Edits to a minibinder against a bacterial MPN domain-containing protein

Target sequence: MKNNLFYGGEVDGFKYTDKEYNRKTGSYYWVTTRLLRESGPWPASHIKTPEDVYELAKEQLDIENLDREHFIALYLNRKGVILAAETISVGGLHSSIVHPREVFKPALLVSAASIIVLHNHPSGDPTPSQPDIDITNRLIAAGEVIGIEVIDHVVIGHNTWVSLKARGFI

Starting binder sequence: MRRGPTYLATKDMISEEGDKVEVSHQITFFEDERGKYHAFVLIAVRDKKTGEVPAFDIPWLDLTEAEPDELLEEAREAGFEVVKIA

The two are predicted to dock like this:
Amino acid sequence: MKNNLFYGGEVDGFKYTDKEYNRKTGSYYWVTTRLLRESGPWPASHIKTPEDVYELAKEQLDIENLDREHFIALYLNRKGVILAAETISVGGLHSSIVHPREVFKPALLVSAASIIVLHNHPSGDPTPSQPDIDITNRLIAAGEVIGIEVIDHVVIGHNTWVSLKARGFI
Amino acid sequence: MRRGPTYLATKDMISEEGDKVEVSHQITFFEDERGKYHAFVLIAVRDKKTGEVPAFDIPWLDLTEAEPDELLEEAREAGFEVVKIA
């Protein structure tokens, strides 16, 4: 069996079986997805430029001083105003791993029009790695299918930053 | 990435509670700059009686040594009806 994507299984906690199998009686949880507002309200920021992302990261998130990579999504309305921010992953010193599922689920919950992603390099050097570029292209491609644009990826260093879009990496 | 074709794979199944559901996979293929294929999949489980969608997922698949036709063939072998929609 090469891939269990298409066989009976589970999606988002919901279990199902093929019609050809005997059904099992069992139990399940009724679930609801919802926003849990962990902090805030933060001042709404209008994001127009990569510099705006850096200033937000510096002033409200303070992520340049963290000892691990934090990958953060900013969810924007059609006017470029932040609706929500979420830390998508916290990685080791080597990398951060990001899946489109984790980035886009919150976007749908807050009805975002677009997304900007950012992360810090604890080394202080904001030069994007090839994995940083690859994940960004993956998110952009997923955004085209879903209809929620991934605008840019900003890498935060020490008193410095790189926009992947502005520098032509994407 | 260059966006490729989109397919819809559907199959009727049964929930643990015995409710009839339709499982759908909307599969969009992409080719990266290195010539490797990827699939972005929208999975929805729809209750056939109520029309509600109690579950969904959006997995990303790297098809490193596989090609799009192999994934579609696996879907057909698993009993899904597969139709090109874009």

Every structure and binding outcome here comes from computation rather than experiment.

Trial 1. The edits are H25F, R34K and F80M. Binder His25, on strand 2, touches target Leu5 and Phe6, while in the binder's loops Arg34 forms a salt bridge with target Asp134 and Phe80 meets target Phe6. The variant is predicted to be a far worse binder than the starting design, which remains the running best. No reliable complex emerges, so the loss cannot be traced to one edit.

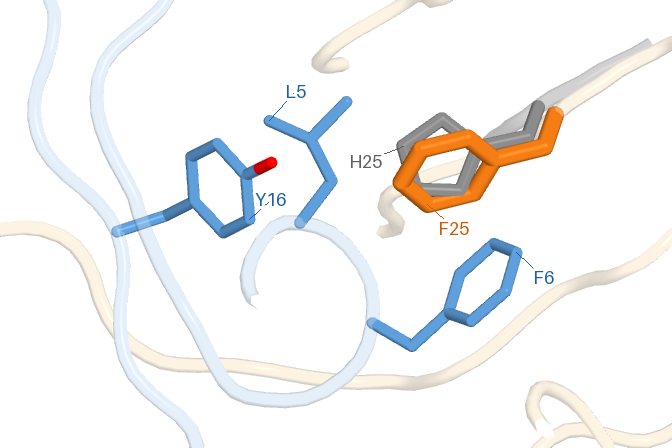
H25F beside target Leu5, Phe6 and Tyr16, with the old side chain gray, the new one orange and target residues blue. The close-ups each come from a single predicted structure, whose polar contacts are dashed; only those that persist from model to model count as bonds in the text.

Trial 2. P54F and P59E alter binder strand 4, where Pro54 touches target Phe14 and Pro59 only grazes target Leu5, His99 and Arg101. The predicted effect on binding is favorable, and both edits are carried forward. Phe54 keeps the Phe14 contact, and Glu59 forms a salt bridge with target Arg101. Binder Ile58 gains a backbone hydrogen bond to Arg101 and binder Asp57 reaches target Val11, though binder Ala55 leaves Phe14. Charge pairing and a more regular strand without these prolines may both help.

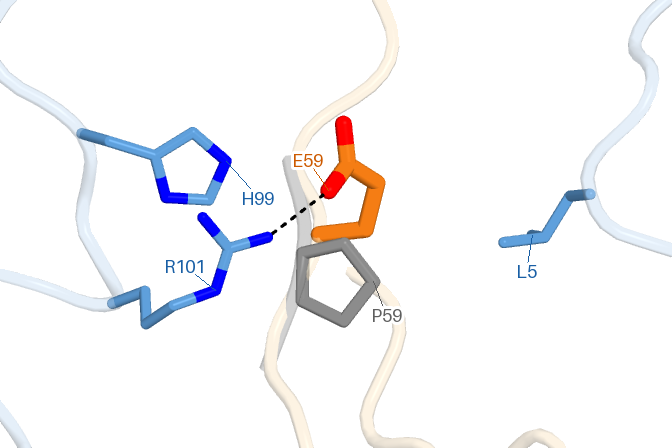
P59E with target Leu5, His99 and Arg101.

Trial 3. K84R changes a residue on binder strand 5 that has no lasting target contact. The variant is predicted to perform on par with the running best and is not kept. Arginine also stays clear of the target, and preserving the charge probably changes little.

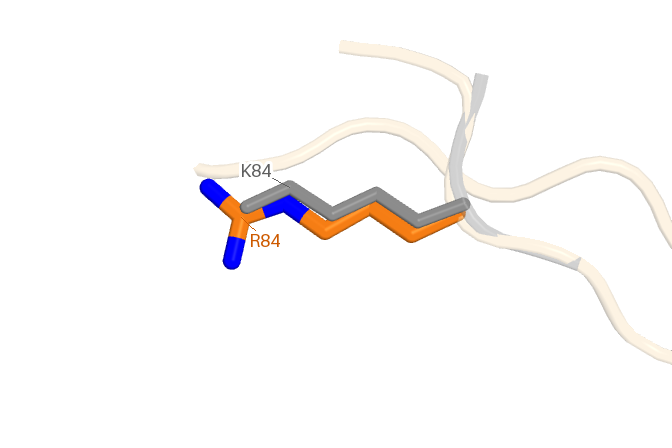
K84R, with no target residue near enough to draw.

Trial 4. The edits are W60F and E74D. Binder Trp60, on strand 4, lies against target Pro100, Arg138 and Ala141. Binder Glu74, on helix 1, touches target Lys2, Asn3 and Phe6 and hydrogen-bonds to the Asn3 backbone. In the model, the pair appears to compromise binding severely and is dropped. Its placement on the target is uncertain. Both edits preserve chemical class but shorten the side chain, so reach may matter at either site.

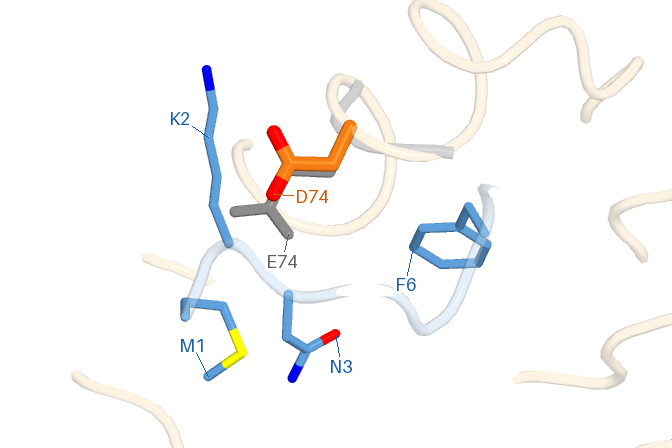
E74D with target Met1, Lys2, Asn3 and Phe6.

Trial 5. D19W, T28Y and F56L come together. On binder strand 2, Asp19 has no stable contact and Thr28 touches target Val145, while on strand 4 Phe56 brushes target Val11, Asp12 and Lys105. Predicted engagement of the target wanes, and the edits are discarded. Trp19 reaches target Phe14, Tyr28 retains Val145, and Leu56 no longer brushes Lys105. Binder Ile58 gains target Pro100 as binder Ile27 loses target Phe6. These mixed changes point to no single cause.

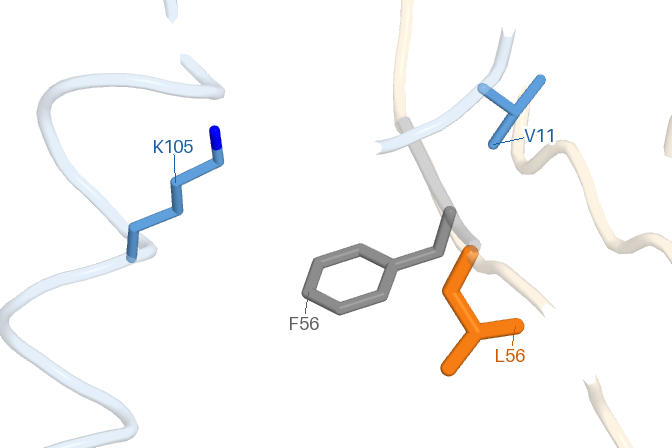
F56L with target Val11 and Lys105.

Trial 6. H25R and F30Y alter binder strand 2, where His25 meets target Leu5 and Phe6, and Phe30 meets target Ala141 and Val145. The variant is predicted to be a far worse binder than the running best and is set aside. It yields no dependable pose. Added charge or a hydroxyl may suit these nonpolar partners poorly, although nonpolar Phe25 was also part of a large loss, so the shape of histidine could matter.

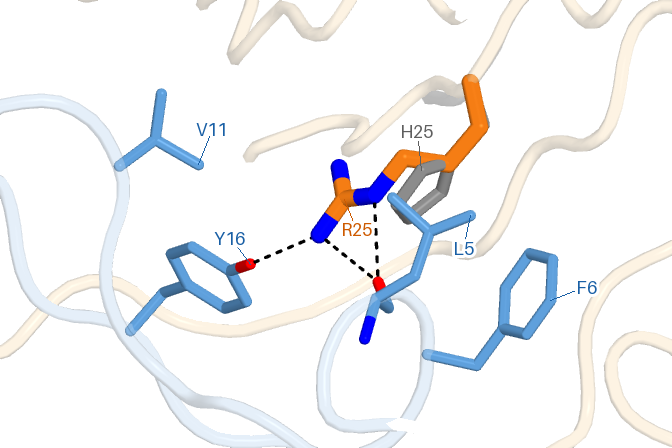
H25R with target Leu5, Phe6, Val11 and Tyr16.

Trial 7. E31K, E33D and D47N change binder strand 2, the following loop and strand 3, respectively, at positions without persistent target contact. The computed effect on binding is favorable, and all three are carried forward. The new residues make no persistent contact either, so contacts do not explain the gain. The binder's reduced negative charge is one possible cause.

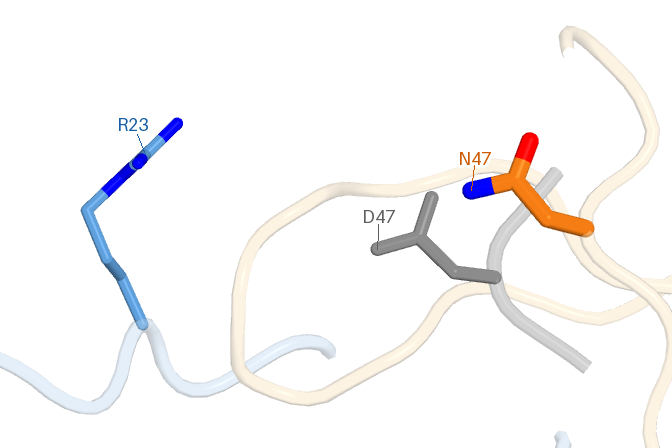
D47N with target Arg23.

Trial 8. The edits are T28Y, R34Q and F80I. Binder Thr28 touches target Val145, binder Arg34 pairs with target Asp134, and binder Phe80 touches target Phe6. The variant is predicted to perform far worse than the running best and is not kept. Tyr28 and Ile80 retain their partners, but neutral Gln34 loses the salt bridge and only skims target Gln130. Binder Ala78 leaves Phe6, while binder Ile58 gains target Pro100. The broken bridge is a plausible cause, though Tyr28 also appeared in an earlier loss.

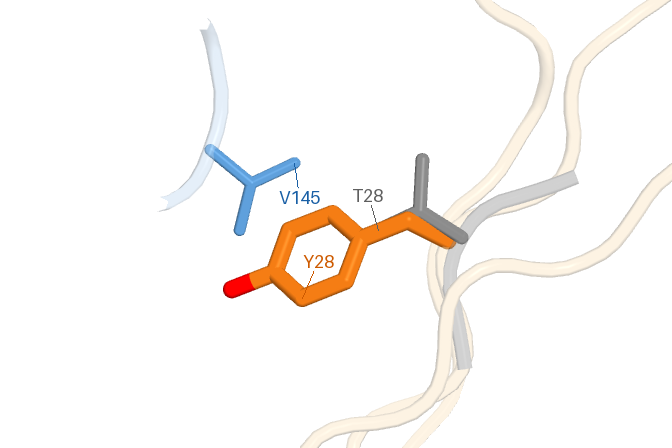
T28Y with target Val145.

Trial 9. F30L replaces the binder ring that covers Ala141 and Val145 on a target helix. In the model, it appears to compromise binding, so Phe30 stays. Leucine holds Ala141 but misses Val145, and binder Trp60 loses Ala141. Binder Met1, Arg3 and Leu42 pick up target Ala141, Val145 and Ile146, respectively, without making up the loss. A broad, nonpolar ring probably spans this patch better.

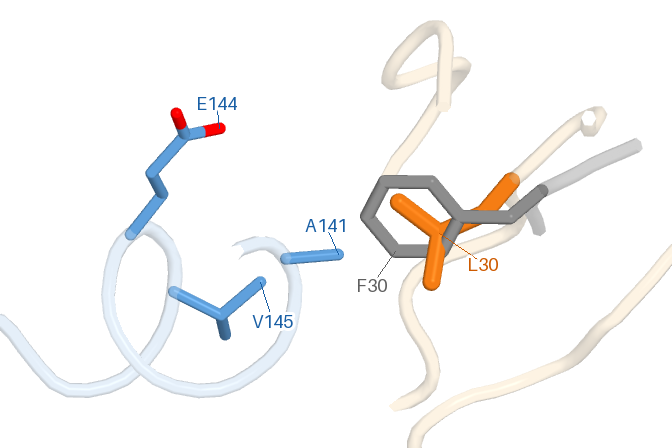
F30L with target Ala141, Glu144 and Val145.

Trial 10. S15V and E17M alter the end of binder strand 1 and its loop. Ser15 touches target Phe14, and Glu17 has a backbone hydrogen bond with target Arg23. Predicted engagement wanes sharply, and the pair is dropped. The model cannot place the variant with confidence. Making both residues greasy may disturb the turn or its polar surroundings.

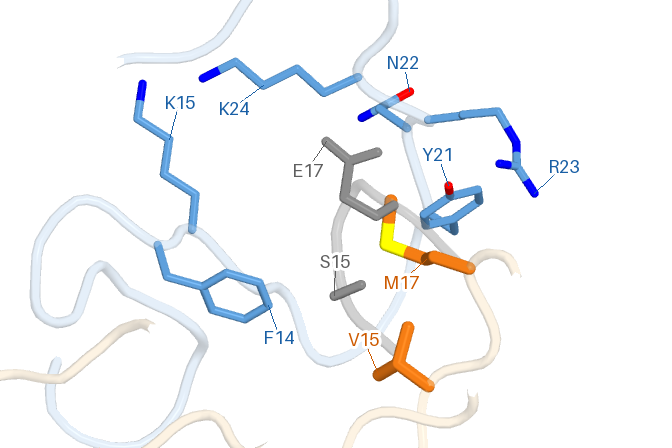
S15V and E17M overlaid on the earlier design's pose, with target Phe14, Lys15, Tyr21, Asn22, Arg23 and Lys24.

Trial 11. E16I changes the same binder loop, where Glu16 touches target Lys15 and has a backbone hydrogen bond with target Tyr21. The variant is predicted to be a worse binder than the running best, so Glu16 stays. Isoleucine rests against both residues and bonds backbone to backbone with Lys15, but the Tyr21 bond goes. An acid probably suits this lysine-rich stretch of the target better.

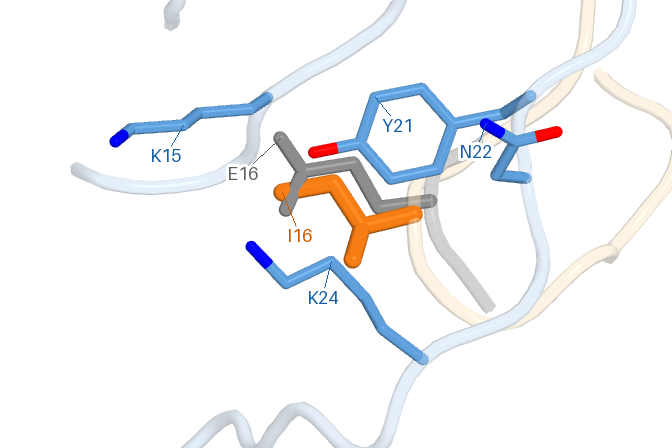
E16I with target Lys15, Tyr21, Asn22 and Lys24.

Trial 12. The edits are L42E and E74S. Binder Leu42, on strand 3, lightly contacts target Val145 and Ile146, and binder Glu74 meets target Lys2, Asn3 and Phe6, bonding to the Asn3 backbone. The predicted effect on binding is strongly unfavorable, and neither is kept. No trustworthy complex forms. Glu42 would put charge beside a greasy patch, while Ser74, like Asp74, may be too short.

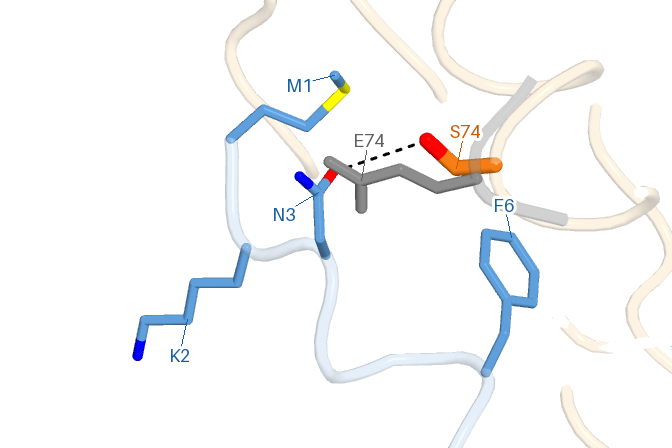
E74S with target Met1, Lys2, Asn3 and Phe6.

Trial 13. A75F enlarges a residue on binder helix 1 that touches target Phe6. The variant is predicted to perform on par with the running best and is not adopted. Phe75 contacts both Leu5 and Phe6 of the target, but binder His25 and Ile27 lose Phe6, and binder Ser15 loses target Phe14. The ring seems to displace about as much packing as it adds.

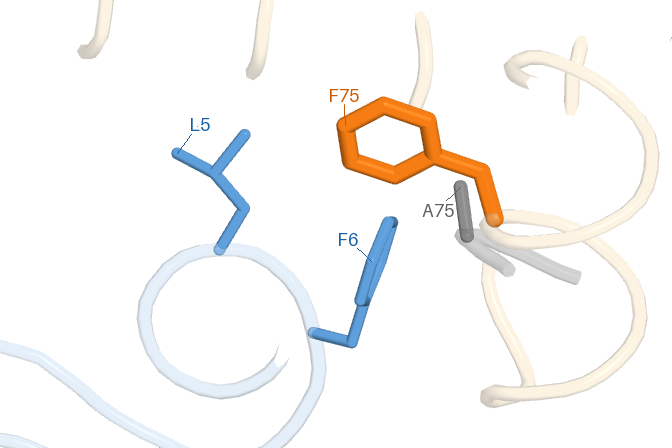
A75F with target Leu5 and Phe6.

Trial 14. F40L changes binder strand 3, where Phe40 sits against target Ala142, Val145 and Ile146. In the model, it appears to boost binding and is carried forward. Leucine keeps Ala142 and Val145, and binder Leu42 takes over Ile146. Binder Met1 gains target Ala141 as binder Trp60 loses it. A smaller nonpolar side chain may let the sheet settle better against the target helix.

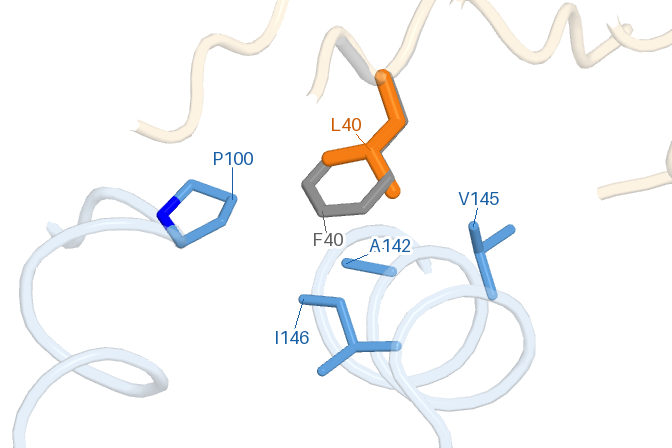
F40L with target Pro100, Ala142, Val145 and Ile146.

Trial 15. R34K, L40E and F80H come together. Binder Arg34 pairs with target Asp134, binder Leu40 touches target Ala142 and Val145, and binder Phe80 touches target Phe6. Predicted engagement wanes steeply, and the edits are discarded. The binding geometry is unresolved. Burying Glu40 would probably be costly, but Arg34 and Phe80 also changed together in two earlier large losses.

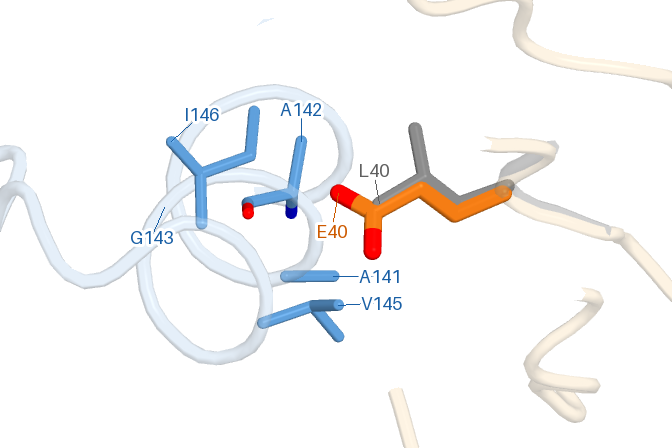
L40E overlaid on the earlier design's pose, with target Ala141, Ala142, Gly143, Val145 and Ile146.

Trial 16. The edits are K11H and A75V. Binder Lys11, on strand 1, forms a salt bridge with target Asp18, and binder Ala75 touches target Phe6. The variant is predicted to be about as good a binder as the running best and is not kept. His11 hydrogen-bonds to Asp18, and Val75 retains Phe6. Binder Met13 and Glu59 gain target Thr17 and Leu5, respectively, while binder Glu74 loses Phe6. Both replacements seem able to do the original job.

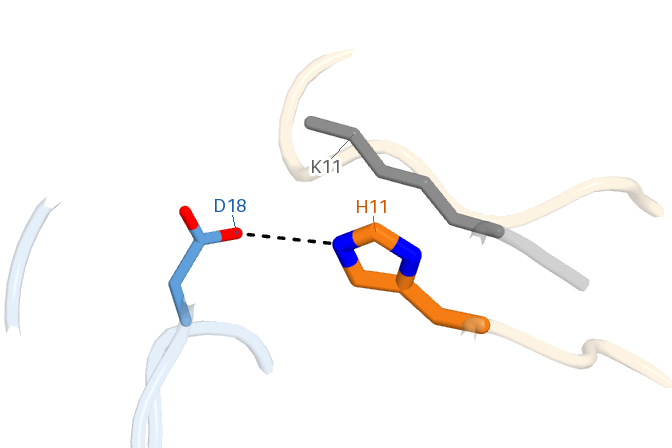
K11H with target Asp18.

Trial 17. The edits are R3Y, L40F and I58V. Binder Arg3, on strand 1, grazes target Glu144 and Val145, and binder Leu40 touches target Ala142 and Val145. Binder Ile58 rests on target Arg101 and shares a backbone hydrogen bond with it. The predicted effect on binding is strongly unfavorable, and none is kept. Tyr3 hydrogen-bonds to Glu144, Val58 retains Arg101 and adds target Pro100, and Phe40 reaches target Pro100 and Ile146. Despite further gains elsewhere, binder Met1 loses target Ala141 and binder Leu42 loses Ile146. Undoing F40L likely contributes, but the contacts do not explain so large a drop.

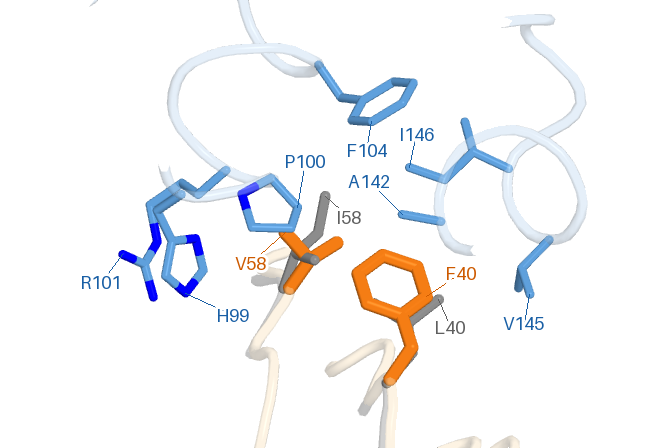
I58V and L40F with target His99, Pro100, Arg101, Phe104, Ala142, Val145 and Ile146.

The overall best design comes from trial 14 and carries E31K, E33D, F40L, D47N, P54F and P59E. It has a confidently modelled interface and is predicted to bind far better than the start.

Final binder sequence: MRRGPTYLATKDMISEEGDKVEVSHQITFFKDDRGKYHALVLIAVRNKKTGEVFAFDIEWLDLTEAEPDELLEEAREAGFEVVKIA

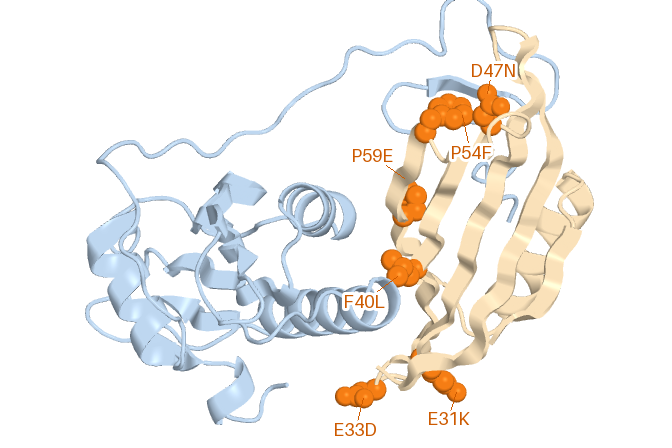
The final complex, with the target pale blue, the binder pale orange and side chains that differ from the start as orange spheres.

The predictions favor well-fitted nonpolar packing bordered by charge pairs. The target helix bearing Ala141, Ala142, Val145 and Ile146 prefers phenylalanine to leucine at binder position 30 and the reverse at 40, the clearest lessons from single edits, with binder Thr28 and Leu42 alongside. Target Phe6 is enclosed by binder His25, Ile27, Leu71, Glu74, Ala75, Ala78 and Phe80, and extra bulk at 75 brings no predicted gain. Target Phe14 meets binder Ser15, Val45 and Phe54, while binder Trp60 covers target Pro100 and Arg138.

The favored design sets binder acids Asp57 and Glu59 against target Arg101, Asp62 against target Arg138, and Glu16 near target Lys24. Binder Arg34 pairs with target Asp134, and lysine or histidine at 11 serves target Asp18. The predictions argue against isoleucine at 16. More tentatively, because these edits came in groups, they discourage prolines at 54 and 59, acids at 40 or 42, shorter side chains at 60 or 74, greasy replacements at 15 and 17, and replacing binder His25, Arg34 or Phe80.